Mutations in a nanobody designed against a PRC-barrel domain-containing protein

The target is a PRC-barrel domain-containing protein from Alphaproteobacteria.

Target sequence: MRIFLPVLFSLIAVPALAQSKMVEVHDRAAMPGFSINADVADDLDVFNQAGQKIGEVEEVVGSTRETPEALVVDFEDQVVDYGPEDRIIPLSAFTFDGSGMVMADGITATEMPRWRD

Starting nanobody, numbered sequentially rather than by an antibody scheme: QVQLQESGGGLVQAGGSLRLSCAASGSTSGLSRRGWYRQAPGKQRELVAVIIKDAIYYADSVKGRFTISRDNAKNTVYLQMDSLRPEDTAVYYCNARESVKGAPYYWGQGTQVTVSS

A model of the two together, with the target as the first chain:
Amino acid sequence: MRIFLPVLFSLIAVPALAQSKMVEVHDRAAMPGFSINADVADDLDVFNQAGQKIGEVEEVVGSTRETPEALVVDFEDQVVDYGPEDRIIPLSAFTFDGSGMVMADGITATEMPRWRD
Amino acid sequence: QVQLQESGGGLVQAGGSLRLSCAASGSTSGLSRRGWYRQAPGKQRELVAVIIKDAIYYADSVKGRFTISRDNAKNTVYLQMDSLRPEDTAVYYCNARESVKGAPYYWGQGTQVTVSS
């Protein structure tokens, strides 16, 4: 008998942009659930779970300038096929490991809202 | 255009202390990230401590025992290592990165730390 564990799929991944316009947060805004602020996060590379670099953080965004909710990610074309547009990815998809932001598996970045469209 | 030189490694008894230094020379004004990594025999290189702009991060294995600090006038970063254990034995490397998107990492050549029981 094989125990089949379903992949837990987050239903909260959709950023508030579908319901309200996202703005860049100020540099000193604290990142909820992280030990860093938005200024630090803006400098980080993005990695997949295998440790491969897949892009860079371009901006930290939220519904207000005080409340980070998502990262704008500039994906690397030669590593992943997410297209040329920067994408808004919810903070819940990331962990910070001191080296960078690690993005969860199972995120379909081409289905995420584009930044500055 | 940035060179990093580690110093301060050596042999120390368990429970002892060492202070590592990482002097940067060349075009150093843009270095927003300064870090310490270590590699023990047969293991992968691991993060020990990092300063990213104003934020400091420590690996769990060294938290409370090691302190990273920066002297901007000397372009030098320090790693104060207290309560040393034999498992801290490794080659310690410093690195640095500019705050420009996509910038490469600069690495030092490493300094050996050996903690005898």

Every structure and change in binding described here is a prediction, not a measurement.

Trial 1. Lys53Phe + Tyr105Phe alters two loops of the starting binder. Lys53, in CDR2, forms salt bridges with target Asp39 and Asp43, and also lies against Asp39 and hydrogen-bonds to its backbone. Tyr105, in CDR3, only grazes target Asp45 and Ser99. The pair is computed to be strongly unfavorable, so the starting design remains the running best. The variant cannot be placed reliably on the target. Losing a positive charge beside two carboxylates is a likely cause, though the mutations are not tested separately.

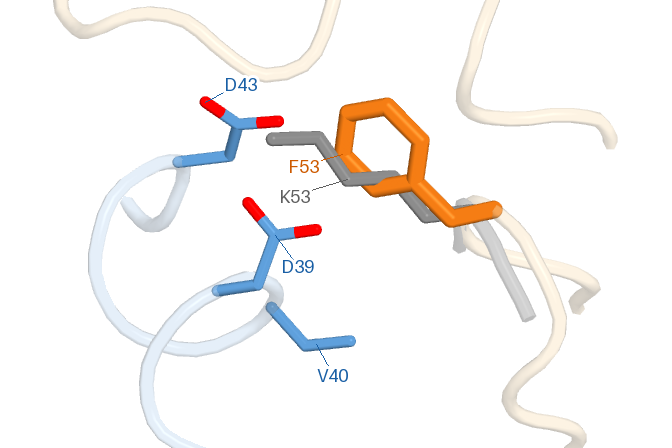
Lys53Phe overlaid on the earlier pose, with the old side chain gray, the new one orange, and target Asp39, Val40 and Asp43 blue. Dashes in these pictures mark polar contacts in a single prediction; some don't hold up in repeat predictions, and the text doesn't count them.

Trial 2. Arg97Asn + Gly102Asp falls within CDR3. Arg97 pairs with target Asp45 while sitting near the like charge of target Lys53, and the Gly102 backbone hydrogen-bonds to target Glu56. The computed effect is highly unfavorable, and no dependable complex emerges. Both mutations make the loop more negative, which probably suits this acidic surface poorly.

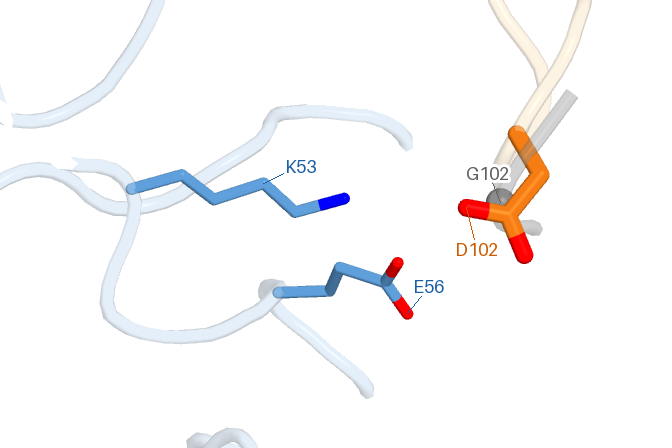
Gly102Asp with target Lys53 and Glu56.

Trial 3. Ile52Ala + Ser99Ala + Gly102Ile + Tyr105Ile spans CDR2 and CDR3. Ile52 rests on target Val40, and Gly102 has its backbone bond to target Glu56. Binder Ser99 brushes target Asp43, as Tyr105 does target Asp45 and Ser99. This set is computed to be unfavorable by a wide margin. Its binding geometry is uncertain. Shortening Ile52 may remove useful nonpolar contact, but any of the four mutations could contribute.

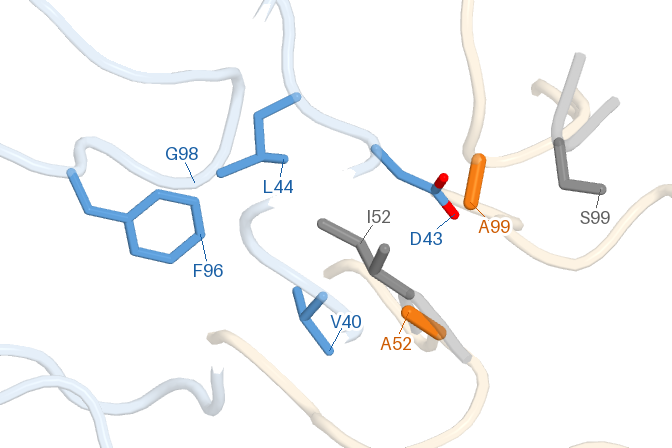
Ile52Ala and Ser99Ala overlaid on the earlier pose, with target Val40, Asp43, Leu44, Phe96 and Gly98.

Trial 4. Val100Lys replaces a CDR3 residue that has no persistent contact with the target. The mutation is computed to be favorable and enters the running best. Lys100 finds no steady partner either. Elsewhere, binder Ser99 gains a hydrogen bond to target Asp43, while Arg33 loses its bond to the target Ser99 backbone and Ala55 its contact with target Val40. These contacts do not clearly explain the gain, which may reflect longer-range attraction to the acidic surface.

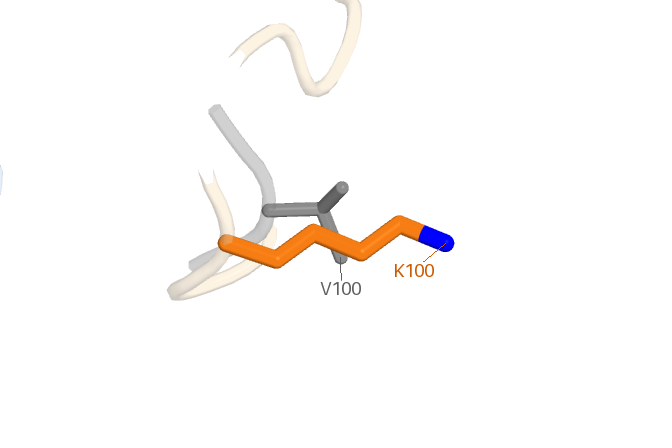
Val100Lys, with no target residue near enough to be drawn.

Trial 5. Lys101Arg changes the next CDR3 residue, which in the running best lies along target Glu56 and Glu58 and forms salt bridges with Glu58 and Asp74. The exchange is computed to be strongly unfavorable. No reliable pose is found. Since the charge is unchanged, the broader guanidinium group may fit poorly where lysine sits in this particular design.

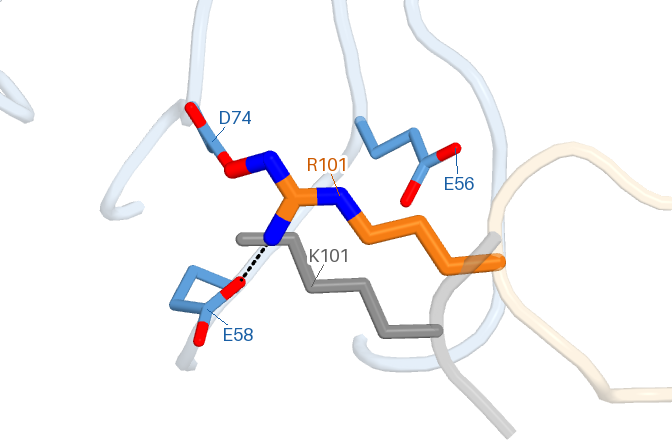
Lys101Arg with target Glu56, Glu58 and Asp74.

Trial 6. Val50Asn + Gly102His replaces a CDR2 valine resting on target Gly98 and the glycine whose backbone bonds to target Glu56. The computed change is favorable, and both mutations are carried forward. Asn50 hydrogen-bonds to the target Gly98 backbone, a partner that Arg33 loses. His102 keeps the backbone bond to Glu56 and adds packing and a side-chain hydrogen bond there. Binder Arg33 and Tyr37 gain hydrogen bonds to target Ser99, and binder Lys53 settles against target Asp43. The added polar contacts plausibly help, although neither mutation can be credited alone.

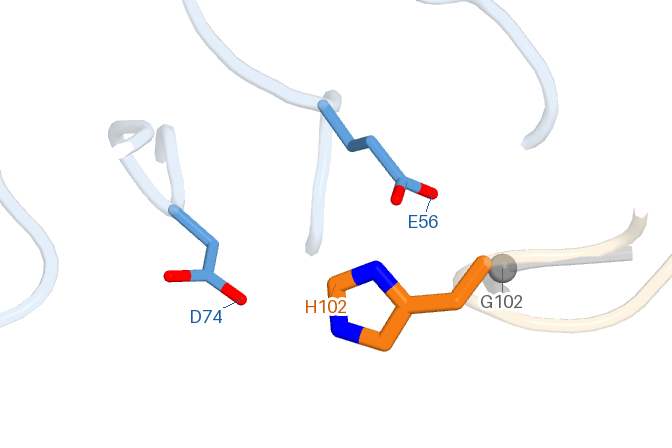
Gly102His with target Glu56 and Asp74.

Trial 7. Ile52Tyr + Ser99Lys involves the binder's contact with target Val40, made by Ile52, and its hydrogen bond to target Asp43, made by Ser99. Together they are computed to be very unfavorable, leaving the pose unresolved. Tyrosine may be too large for the space beside Val40, or lysine too long to replace the serine's bond.

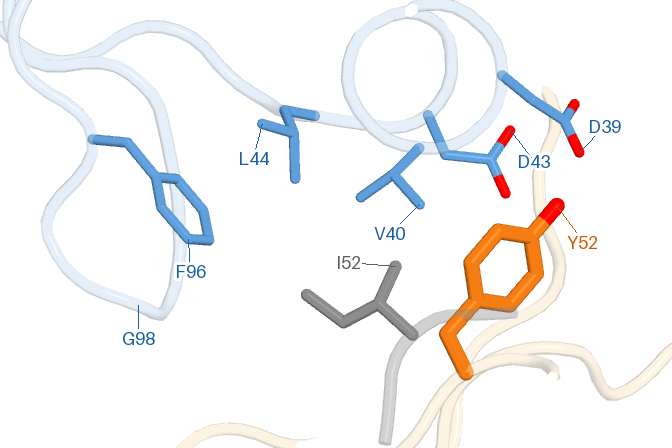
Ile52Tyr overlaid on the earlier pose, with target Asp39, Val40, Asp43, Leu44, Phe96 and Gly98.

Trial 8. Ile52Leu + Ala103Gly changes the same isoleucine on target Val40, along with a CDR3 alanine that has no regular target partner. The result is computed to be sharply unfavorable. With no trustworthy complex, contacts cannot explain it. The branching of isoleucine may matter, or glycine may make CDR3 too flexible.

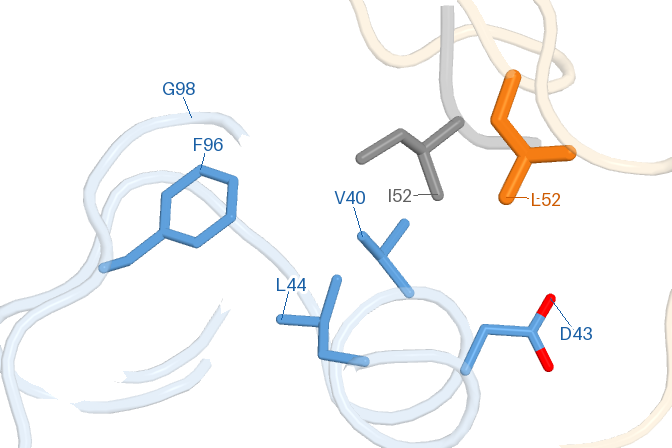
Ile52Leu overlaid on the earlier pose, with target Val40, Asp43, Leu44, Phe96 and Gly98.

Trial 9. Arg34Met + Ala55Ser replaces a CDR1 arginine with no lasting target contact and a CDR2 alanine that is here modelled against target Val40 again. The pair is computed to be favorable and joins the running best. Met34 likewise makes no steady contact, Ser55 only skims target Ser35, Ile36 and Val40, and binder Lys53 loses its packing against target Asp43. The contacts offer no evident reason for the improvement.

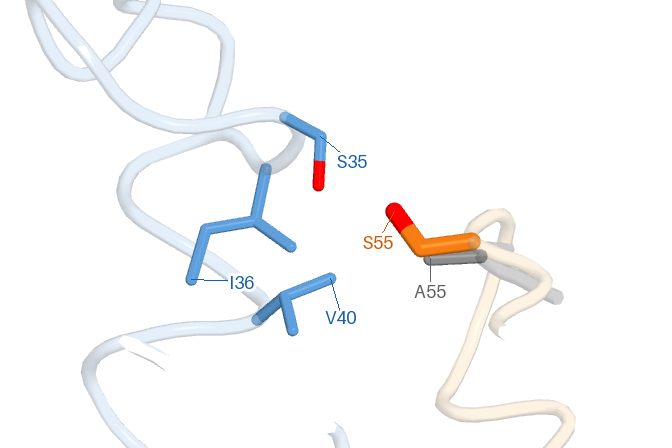
Ala55Ser with target Ser35, Ile36 and Val40.

Trial 10. Ser32Asn + Asn50Asp alters a CDR1 serine in slight contact with target Asp43 and the asparagine bonded to the target Gly98 backbone. A large unfavorable change is computed, and the binder has no well-defined placement. Aspartate lacks the donor group of asparagine and brings negative charge toward an acidic target, either of which could be costly. Asn32 may also play a part.

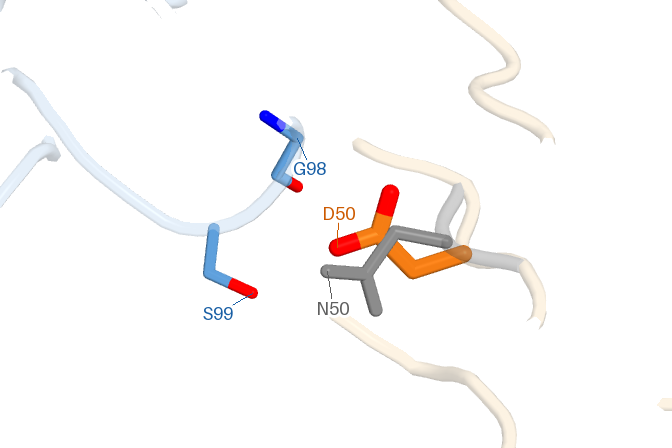
Asn50Asp overlaid on the earlier pose, with target Gly98 and Ser99.

Trial 11. Arg33Gln replaces the CDR1 arginine that hydrogen-bonds to the backbone of target Ser99. It is computed to be roughly neutral, and the running best keeps Arg33. Gln33 scarcely reaches that serine, while Ile52 gains packing against target Phe96 and His102 against target Glu56. The arginine's bond appears dispensable in this pose, or else the new packing offsets its loss.

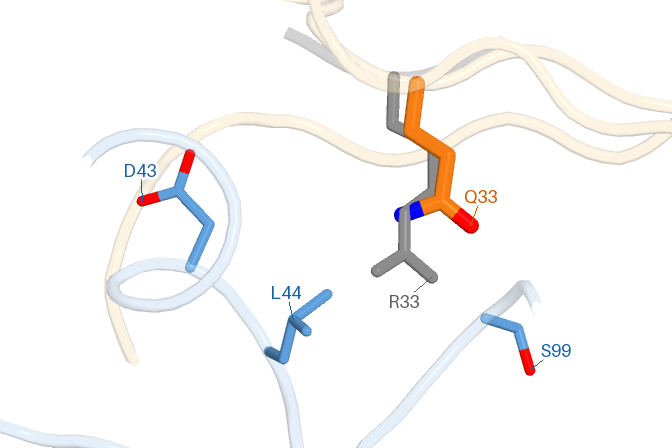
Arg33Gln with target Asp43, Leu44 and Ser99.

Trial 12. Asn50Val + Ser55Ala + Lys100Phe + His102Gly restores three starting residues and puts an aromatic ring at position 100. Asn50 bonds to the target Gly98 backbone and His102 to target Glu56. Ser55 skims target Ser35, Ile36 and Val40, and Lys100 has no steady partner. The combination is computed to be strongly unfavorable. Val50 rests on Gly98 without the bond, Ala55 grazes Ile36 and Val40, and Gly102 hardly meets Glu56. Binder Ser99 loses its bond to target Asp43, although Arg33 and Lys101 gain bonds to the backbones of target Gly98 and Val57, respectively. The lost polar contacts and positive charge probably outweigh these gains.

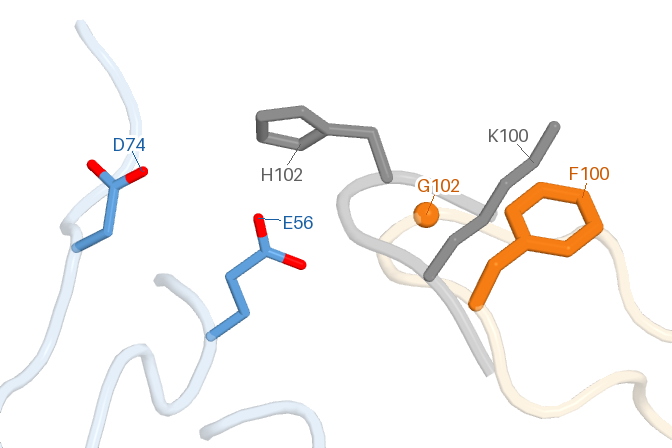
His102Gly and Lys100Phe with target Glu56 and Asp74.

Trial 13. Ile52Thr + Ser55Ala + Ser99Lys + Tyr105Trp affects both CDR2 and CDR3. Ile52 sits on target Val40, with Ser55 in light contact nearby. Binder Ser99 hydrogen-bonds to target Asp43, and Tyr105 now does so to target Asp45. The computed outcome is heavily unfavorable, with no credible pose. Reduced nonpolar contact at position 52 and disruption of the hydrogen bonds are possible causes that cannot be separated.

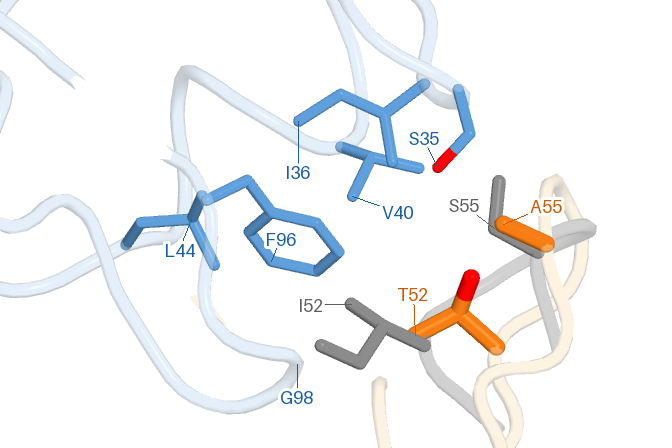
Ile52Thr and Ser55Ala overlaid on the earlier pose, with target Ser35, Ile36, Val40, Leu44, Phe96 and Gly98.

Trial 14. Ser55Leu + Tyr105His replaces the serine at the edge of target Ser35, Ile36 and Val40 and the tyrosine bonded to target Asp45. This pair is computed to be highly unfavorable. Leu55 nevertheless packs against target Ile36 and Phe96, and His105 keeps a bond to Asp45. The cost may lie elsewhere in CDR3, where binder Ser99 loses its bond to target Asp43 and Lys101 its salt bridge with target Glu58.

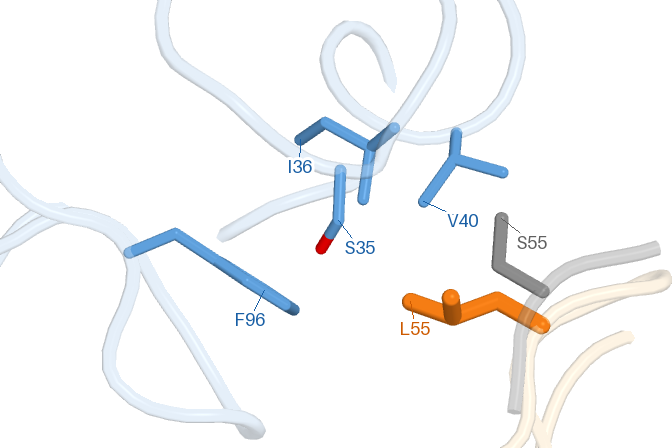
Ser55Leu with target Ser35, Ile36, Val40 and Phe96.

Trial 15. Tyr57Arg changes a CDR2 residue that lies across target Phe96, Asp97 and Gly98. On its own, it is computed to be strongly unfavorable. The complex can no longer be modelled with confidence. This stretch probably suits a flat aromatic ring better than a flexible, charged side chain, despite the nearby aspartate.

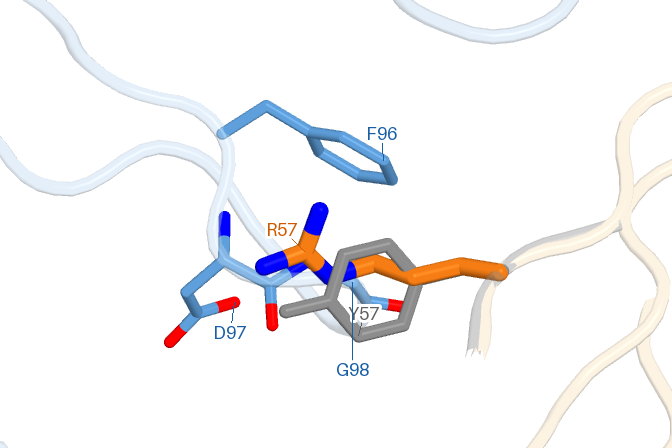
Tyr57Arg overlaid on the earlier pose, with target Phe96, Asp97 and Gly98.

Trial 16. Asn50Phe + Ser55Tyr + Lys101Arg + Tyr105Asn changes two residues each in CDR2 and CDR3. Asn50 bonds to the target Gly98 backbone, Ser55 skims target Ser35, Ile36 and Val40, Lys101 pairs with target Glu58, and Tyr105 bonds to target Asp45. The set is computed to be favorable and gives the new running best. The pose shifts. Phe50 lies against target Leu44 and Ser99, while Tyr55 covers target Ile36, Val40 and Phe96 and bonds to the Gly98 backbone. Arg101 rests on target Glu59 and forms a salt bridge with Asp86, and Asn105 bonds to target Glu56. Arg33 leaves target Ser99 for Asp45 and the Asp43 backbone, and Ile52 gains contact with Asp43. Framework Leu47 parts from target Gly98, and binder Lys53 loses its bond to the target Asp39 backbone. Broader aromatic packing may contribute, but no mutation is isolated. Lys101Arg, strongly unfavorable alone, is perhaps accommodated because the shift gives it different partners.

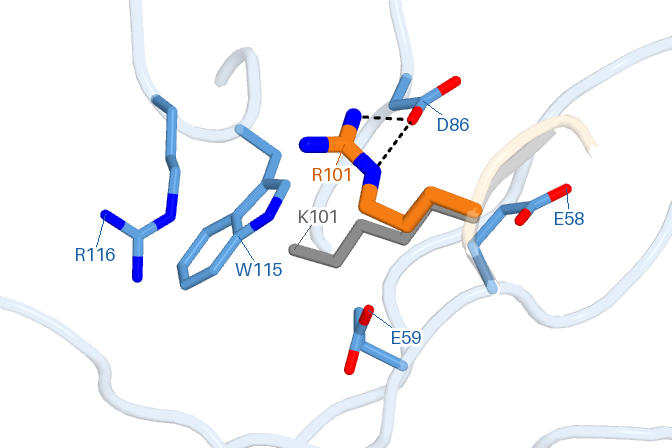
Lys101Arg, with the earlier binder overlaid on the variant's pose, beside target Glu58, Glu59, Asp86, Trp115 and Arg116.

The design from trial 16 is the best overall. It carries Arg34Met + Val50Phe + Ala55Tyr + Val100Lys + Lys101Arg + Gly102His + Tyr105Asn, is computed to be far more favorable than the start, and has a confidently predicted interface.

Final sequence: QVQLQESGGGLVQAGGSLRLSCAASGSTSGLSRMGWYRQAPGKQRELVAFIIKDYIYYADSVKGRFTISRDNAKNTVYLQMDSLRPEDTAVYYCNARESKRHAPNYWGQGTQVTVSS

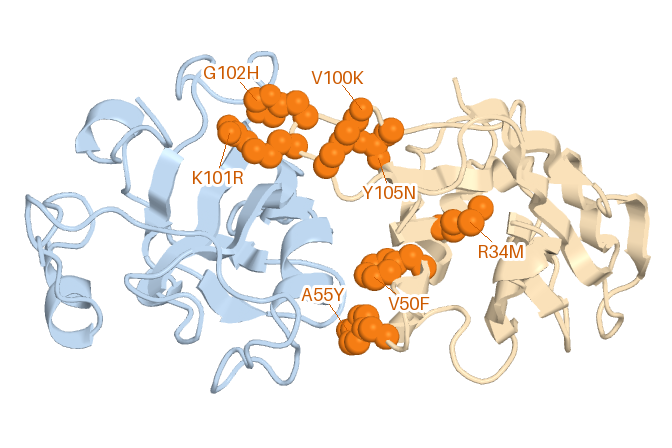
The whole final complex, with the target pale blue, the binder pale orange, and side chains that differ from the start as orange spheres.

The predictions favor a binder that covers the target's nonpolar patch with CDR2 and meets its acidic residues with basic and hydrogen-bonding side chains. The patch around target Ile36, Val40, Leu44, Phe96 and Gly98 takes isoleucine at binder position 52 and aromatic rings at 50, 55 and 57. Of these, only Tyr57 is supported by a single mutation, although every combination that replaces Ile52 is strongly unfavorable.

On the acidic side, the favored design pairs binder Lys53 with target Asp39, Arg33 with target Asp45, Arg97 with target Asp45 and Glu56, and Arg101 with target Asp86. Polar side chains add hydrogen bonds, from Ser32 to target Asp43, His102 to target Asp86, and Asn105 to target Glu56. Lysine is preferred to valine at position 100 even without direct contact, while the choice of lysine or arginine at 101 appears to depend on the pose. The predictions argue against replacing Ile52 or Tyr57 and, on the evidence of combined mutations, against aspartate at 50 or 102 and against removing the positive charge at binder positions 53 or 97.